Antibody Fv variants against an archaeal DUF488 protein

The target is a DUF488 domain-containing protein from a Candidatus Bathyarchaeota archaeon, and the sequence used may be a single domain of it.

Target sequence: MVKVYTIGYAEREISDFINILKKHNVTVLVDIRRFPKSKYPAFEKENLKSILKKNGLKYVFLGESLGGFVKGGYEKYMKTQKFRDGFKVLLDLIEKETVMLMCREKKAKYCHRRFIANLLEKLGVKVIHL

Starting Fv: VH: EVQLVQSGAEVKKPGSSVKVSCKASGGSISKHRISWVRQAPGQGLEWMGVIIHINDFINYAQKFQGRVTITADESTSTAYMELSSLRSEDTAVYYCARREYDSETGISKEYWGQGTLVTVSS VL: NFMLTQPHSVSESPGKTVTISCTRSSGSIGFMGVQWYQQRPGSAPTTVIYDNDKRASGVPDRFSGSIDSSSNSASLTISGLKTEDEADYYCQSLDVSNIVTVFGGGTKLTVL

Structure prediction before any mutation:
């Protein structure tokens, strides 16, 4: 059964984060942060990519197209071509992989990932928030 | 408890257009996936396209690209499918279907309209 | 870009069990979930199974869905067959990359 997971890295150490990915048989982490920076070095974009690769996991950055912090709110942004182009790439990944969507916030309801998840669910893709 | 009520049967001439309506009787049309599916006499189900109105998301089957337009009117809770340049092979029953998904339980429910017969003849 | 292939027709006697197959031409069956619809003559389709194996509300326990990864197929099984089960049955799955709903060709079930 196809599952898409979402996760926030807040309040998680990198080792626990990697173990969660492995537990759920995730094969690719999709980073949807507009600004993929962190005060925790392991979650900085280039460091995270390297750590995932060493653990046999793929990293894909879609923050430029699917990231938050957009003028006029995320729901309006979802109607733009830029969002739609990034969403198509996400759908192509979901076709082939077990996907984890990642941003910072601990709870999905405080993150733009909730809107992406809702759209996926309407399209018939099952999503689980971790 | 949701009913999808479609407009009545139509007889059309080749080259004309038809616009079929699909009204929801117990909830918003705009937040849910609304699909259009047709069935020619003695044939199987053929997907035409989908709208998720609140997201301005619309997609069409390649076969109908350029001839089909799917829209929704939030104020009347009604979705529409318009098919242009009609041919005899467009004679079919046209259905709308609405999917509800409860993200907390993972339960999916799907409601179908009663169907609208469109006959294309000279 | 895949097809779902169903047998054109199946028949079986009341009280017996019938299985209707749905084979996916490319990519893994059941990854996006398989739906099964029942359509009685003159009526709109209704959902009997969603997400591979979950019964829709009001559907009797004698209807079940399953996935066989080795044959890349889904199956609808109807046990304790009743004359009211005579209908056309369609499988359906999402082509997620193209956002296209794919239906199988349909299976006419005759209850003799």
């Amino acid at each position: 059964m196809v599952k898409v997971y979402t996760i926030g890295y807040a309040e998680r150490e990198i080792s626990d984060f990697i173990n969660i990915l492995k537990k759920h048989n995730v094969t690719v982490l999709v980073d949807i942060r507009r600004f993929p920076k962190s005060k925790y070095p392991a979650f900085e974009k280039e460091n995270l990519k390297s750590i995932l690769k060493k653990n046999g996991l793929k990293y894909v950055f879609l923050g430029e197209s699917l990231g938050g912090f957009v003028k006029g709110g995320y729901e309006k942004y979802m109607k733009t071509q830029k969002f739609r182009d990034g969403f198509k790439v996400l759908l192509d990944l979901i076709e082939k992989e077990t996907v984890m969507l990642m941003c910072r916030e601990k709870k999905a309801k405080y993150c733009h990932r909730r809107f992406i998840a809702n759209l996926l669910e309407k399209l018939g893709v099952k999503v689980i928030h971790l | 408890e949701v009913q999808l009520v479609q407009s009545g049967a139509e007889v059309k001439k080749p080259g004309s257009s038809v616009k079929v309506s699909c009204k929801a009787s117990g909830g918003s049309i705009s937040k849910h996936r609304i699909s259009w599916v047709r069935q020619a006499p003695g044939q199987g189900l053929e997907w035409m396209g989908v709208i998720i109105h609140i997201n301005d998301f619309i997609n069409y089957a390649q076969k109908f690209q350029g001839r089909v337009t799917i829209t929704a009117d939030e104020s009347t809770s009604t979705a529409y499918m318009e098919l242009s340049s009609l041919r005899s092979e467009d004679t079919a029953v046209y259905y709308c279907a609405r999917r509800e998904y409860d993200s907390e339980t993972g339960i999916s429910k799907e409601y179908w309209g009663q169907g609208t017969l469109v006959t294309v003849s000279s | 870009n895949f097809m779902l292939t169903q047998p054109h027709s199946v028949s079986e006697s009341p009280g017996k069990t019938v299985t209707i197959s749905c084979t996916r031409s490319s990519g893994s069956i059941g990854f996006m979930g398989v739906q099964w619809y029942q359509q009685r003559p003159g009526s709109a389709p209704t959902t009997v199974i969603y997400d591979n194996d979950k019964r829709a509300s009001g559907v009797p326990d004698r209807f079940s869905g399953s996935i066989d990864s080795s044959s890349n197929s889904a199956s609808l099984t109807i046990s304790g067959l009743k004359t009211e089960d005579e209908a056309d049955y369609y499988c359906q799955s999402l082509d997620v990359s193209n956002i296209v709903t794919v239906f199988g060709g349909g299976t006419k079930l005759t209850v003799l």

The site combines two helical stretches of the target, M78 to K96 and F115 to L123, with its N-terminus and nearby loop and strand residues. Hydrophobic side chains such as L91, L119 and L123 lie among charged ones such as K79, E95 and K122. Binder residues are marked heavy or light, and numbering is sequential along each chain rather than by an antibody scheme. All structures and binding outcomes here are computed predictions, not measurements. Each round edits the parent, meaning the best design so far.

Round 1 pairs heavy S103->Y in CDR-H3 with light S97->N in CDR-L3, and is predicted to impair binding severely. In the parent, heavy S103 only grazes target E121, while light S97 makes a backbone hydrogen bond to target K88 and another hydrogen bond to D92. The variant cannot be placed reliably on the target, so its contacts are unknown. Either larger side chain could be responsible, and neither is kept.

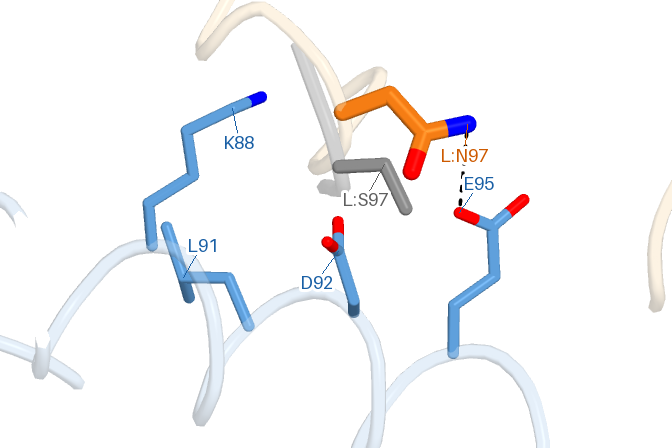
Light S97->N is shown near target K88, L91, D92 and E95, with the old side chain gray, the new one orange and target residues blue. The close-ups each come from a single predicted structure, whose polar contacts are dashed; only those that persist from model to model count as bonds in the text.

In round 2, heavy D56->R in CDR-H2 is predicted to impair binding sharply. The aspartate forms a salt bridge with target K79 and a backbone hydrogen bond to R84. No dependable bound structure emerges with arginine, plausibly because an attraction to the lysine becomes a repulsion. The parent stands.

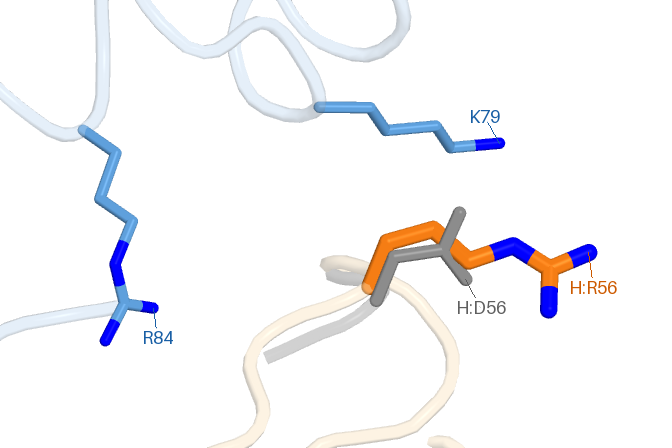
Heavy D56->R is shown with target K79 and R84.

Round 3 makes heavy F57->L, also in CDR-H2, which is predicted to improve binding. Both side chains rest against target L123, so the contacts do not explain the gain. A smaller aliphatic group may simply fit this hydrophobic spot more easily than a ring. This variant becomes the parent.

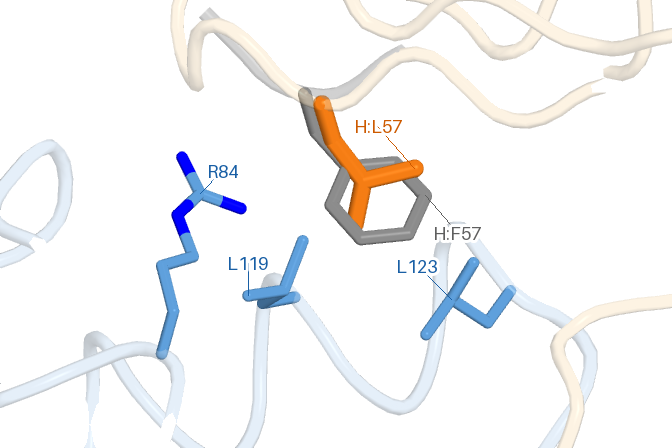
Heavy F57->L appears beside target R84, L119 and L123.

Round 4 combines heavy K31->S in CDR-H1 with heavy N55->Y in CDR-H2, and the pair is predicted to improve binding. Heavy position 31 keeps its backbone hydrogen bond to target K122. Heavy N55 touches target L119 and hydrogen bonds to K122, whereas the tyrosine lies against both M78 and L119 and has a backbone hydrogen bond to R84. Light D51 also gains a hydrogen bond to the backbone of target M1. Covering more hydrophobic surface with the ring is a likely benefit, though this round cannot separate the edits. Both are carried forward.

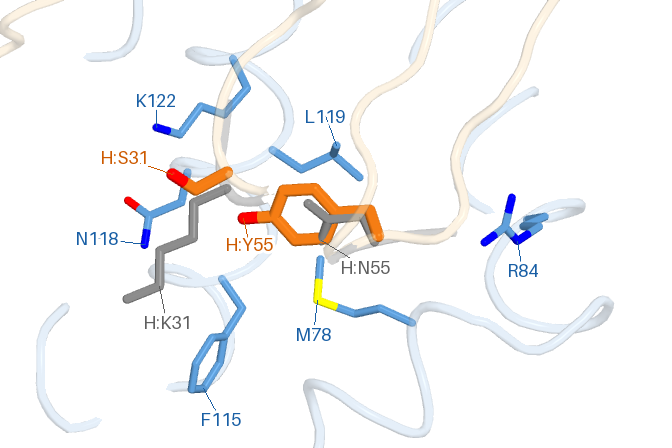
Heavy N55->Y and K31->S are shown with target residues including M78, R84, L119 and K122.

Round 5 tries heavy I52->L and I54->V in CDR-H2, leaving predicted binding about the same. Leucine at heavy 52 holds contact with target K122 but gives up L123, which light I99 picks up. Heavy position 54 only brushes target K79 with either residue. These conservative swaps seem to redistribute packing without adding to it, and the parent is retained.

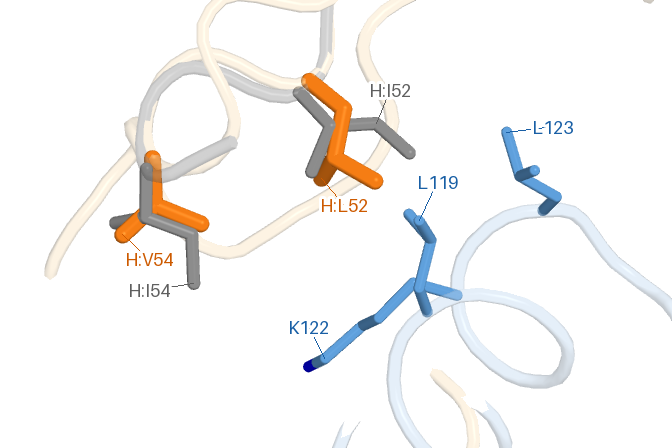
Heavy I52->L and I54->V are drawn with target L119, K122 and L123.

In round 6, heavy E100->M in CDR-H3 and light M32->L in CDR-L1 are together predicted to impair binding greatly. Heavy position 100 has no lasting target contact before or after. Light position 32 stays against target K3 but trades hydrophobic I94 for charged E95, a less natural partner for leucine. Two hydrogen bonds to the target backbone also vanish, from heavy R99 to E121 and from light D51 to M1. Either edit might shift how the loops sit, and both are dropped.

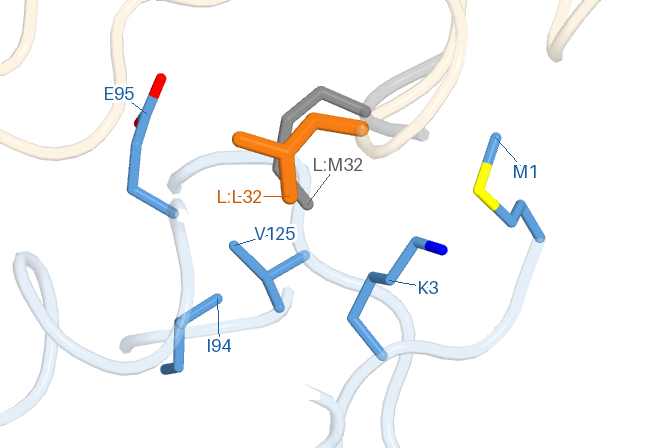
Light M32->L is shown among target M1, K3, I94, E95 and V125.

Round 7 tests heavy Y55->I, and the predicted impairment of binding is large. Isoleucine preserves the packing against target M78 and L119 and the backbone hydrogen bond to R84, so the local contacts do not account for it. Farther away, heavy R99 and light D51 again lose their bonds to the target backbone. The tyrosine may help seat the whole Fv in a way that a short, branched side chain cannot, and it stays.

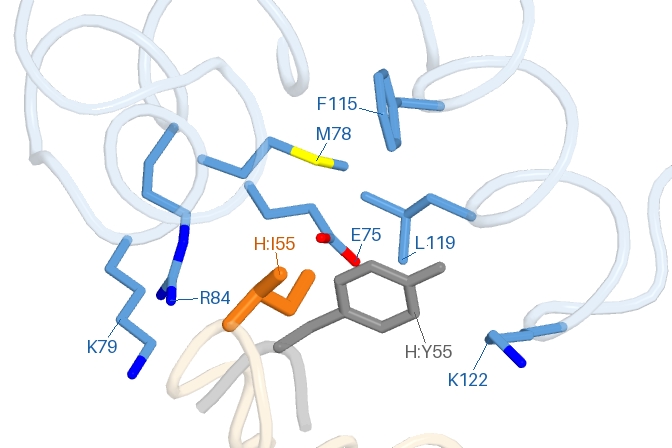
Heavy Y55->I appears with target residues including M78, R84, F115 and L119.

Round 8 brings light F31->R in CDR-L1 and light V96->I in CDR-L3, which are predicted to improve binding. The phenylalanine lies against target M1 and K3. The arginine instead packs with V2 and E95, pairs backbone to backbone with V2, and hydrogen bonds to the backbone of I94, E95 and E97. A target helix ends here, and its exposed carbonyls probably suit arginine's positive, hydrogen-donating tip. Light position 96 keeps target E95 and exchanges I94 for L91.

Around these edits, heavy Y101 and light D51 gain packing with target M1, light M32 moves from target K3 to V2, and heavy L57 loosens from target L123. Light K54 also leaves the like charge of target K126. Neither edit can be credited alone, and both enter the parent.

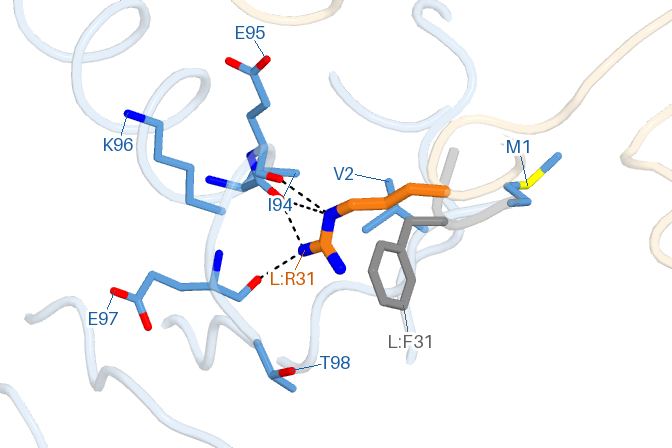
Light F31->R is shown with target M1, V2 and I94 through T98.

Round 9 restores lysine with heavy S31->K, and predicted binding is essentially unchanged. The backbone hydrogen bond to target K122 forms with either side chain. This suggests that heavy Y55 supplies the gain in round 4. The parent keeps serine.

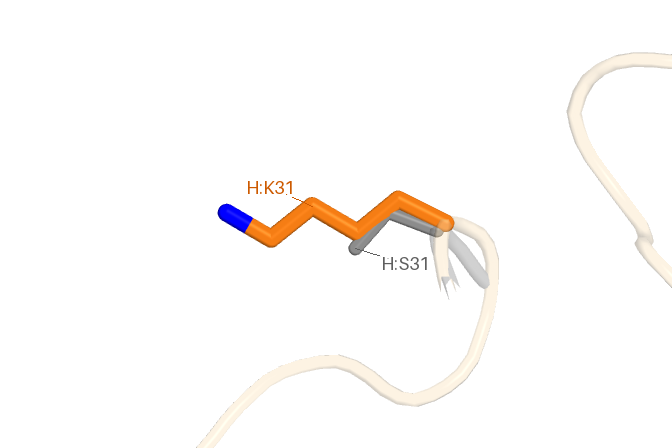
Heavy S31->K is shown with no target residue close enough to draw.

Round 10 joins heavy R99->Y in CDR-H3 to light N98->R in CDR-L3, with little effect on predicted binding. Heavy position 99 exchanges a hydrogen bond to the backbone of target E121 for packing against K122 and G124. Light position 98 loses a marginal contact with target K88. Elsewhere, light I96 gains target L123 and heavy I52 loses target K122. The gains and losses may cancel, and neither edit is adopted.

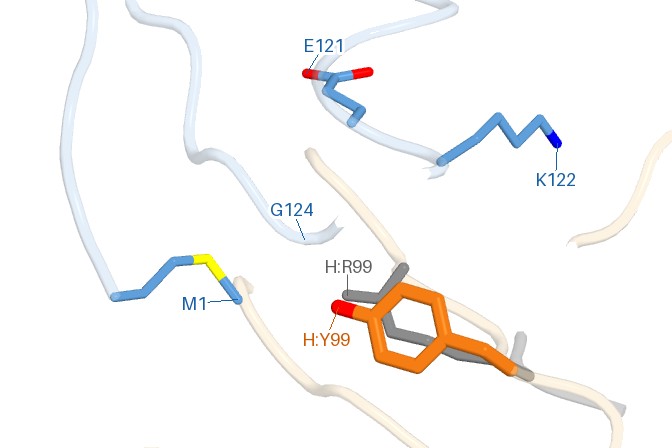
Heavy R99->Y is drawn beside target M1, E121, K122 and G124.

In round 11, light L94->G in CDR-L3 is predicted to impair binding. The leucine only skims target L123, and glycine makes no stable contact. Heavy R33 loses its hydrogen bond to the backbone of target L123, while heavy Y101 and light R31 lose packing with target M1 and E95, respectively. New contacts from heavy Y55 to target K122 and heavy L57 to target L123 apparently do not compensate. The leucine probably supports the loop's shape, which flexible glycine would loosen, and it remains.

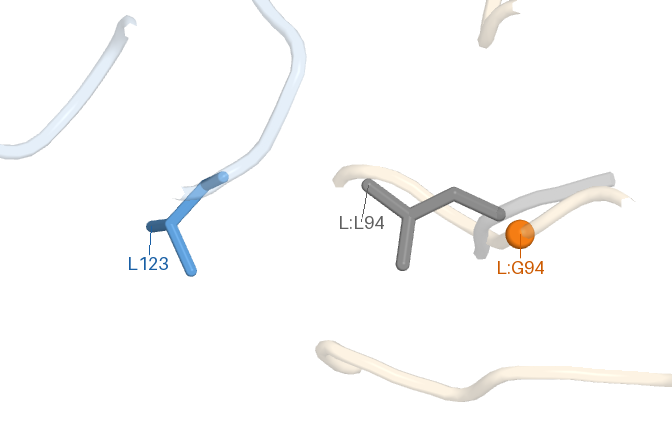
Light L94->G is shown next to target L123.

Round 12 makes heavy D56->E and light L94->V, and predicted binding holds roughly level. In this parent, heavy D56 simply packs against target K79, and glutamate adds a salt bridge to it and a backbone hydrogen bond to R84. Light V94 has no persistent target contact, while light I96 gains target V125. Valine loses the same faint contact as glycine, which fits a structural role for light position 94, although the glutamate could mask a cost. The parent is unchanged.

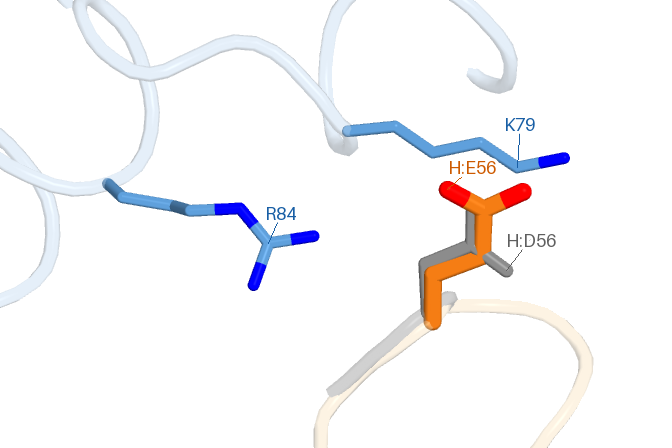
Heavy D56->E appears with target K79 and R84.

Round 13 couples heavy R33->E in CDR-H1 with heavy L57->Y, a combination predicted to impair binding. Glutamate cannot donate the arginine's hydrogen bond to the backbone of target L123, and it scarcely reaches K122 and L123. Heavy L57 lightly touches target R84, L119 and L123, but tyrosine grazes only R84. Heavy I52 also loses target K122. The missing hydrogen bond is a plausible cause, though the ring may contribute, and both edits are set aside.

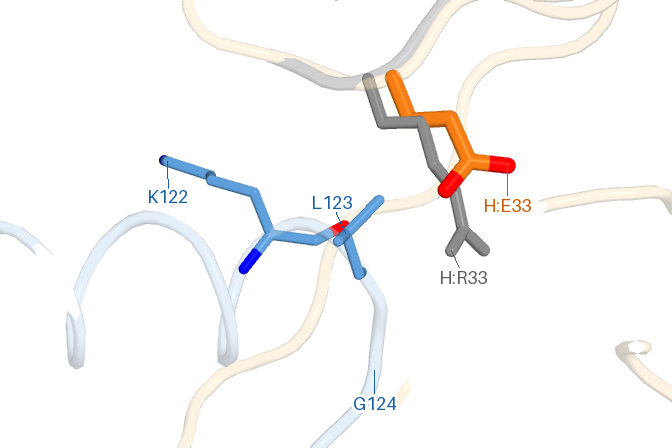
Heavy R33->E is shown with target K122, L123 and G124.

Round 14 introduces heavy L57->W along with light I99->N in CDR-L3, and is predicted to impair binding. Tryptophan turns the leucine's glancing contacts into packing against target R84, F87, L119 and L123, and light I96 gains target V125. However, light I99 packs with target L91 and L123, whereas asparagine keeps just a trace of contact with L123. Losing that hydrophobic cover may outweigh the added packing, or the tryptophan may itself be too bulky. Neither edit is kept.

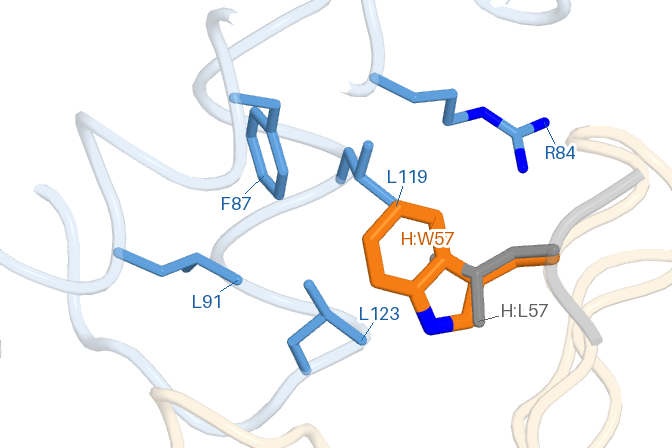
Heavy L57->W is drawn among target R84, F87, L91, L119 and L123.

The best design overall is the one from round 8, carrying heavy K31->S, N55->Y and F57->L with light F31->R and V96->I. It is predicted to bind far better than the start, and its interface is modelled with confidence.

Final Fv: VH: EVQLVQSGAEVKKPGSSVKVSCKASGGSISSHRISWVRQAPGQGLEWMGVIIHIYDLINYAQKFQGRVTITADESTSTAYMELSSLRSEDTAVYYCARREYDSETGISKEYWGQGTLVTVSS VL: NFMLTQPHSVSESPGKTVTISCTRSSGSIGRMGVQWYQQRPGSAPTTVIYDNDKRASGVPDRFSGSIDSSSNSASLTISGLKTEDEADYYCQSLDISNIVTVFGGGTKLTVL

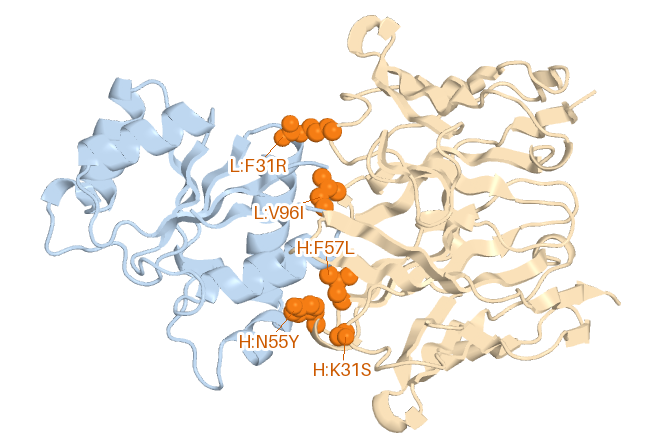
The whole final complex is shown with the target pale blue, the binder pale orange and side chains that differ from the start as orange spheres.

For this target, the predictions favor hydrophobic packing on the helices together with hydrogen bonds to exposed backbone. The clearest preferences are in the heavy chain: tyrosine at 55 against target M78 and L119, leucine over phenylalanine at 57, and an acidic residue at 56 facing target K79. In the light chain, R31 at the helix end near target E95 and I96 against target L91 are favored as a pair. On the less direct evidence of paired edits, the predictions also favor keeping heavy R33 as a donor to the backbone of target L123, small polar light S97 by target D92, hydrophobic light I99 over target L91 and L123, and light M32 together with heavy E100.

Heavy positions 31, 52, 54 and 99 and light position 98 appear tolerant of the alternatives tried. The predictions argue against a positive charge at heavy 56, isoleucine at heavy 55 and glycine at light 94, where a hydrophobic side chain seems to matter even though it hardly meets the target.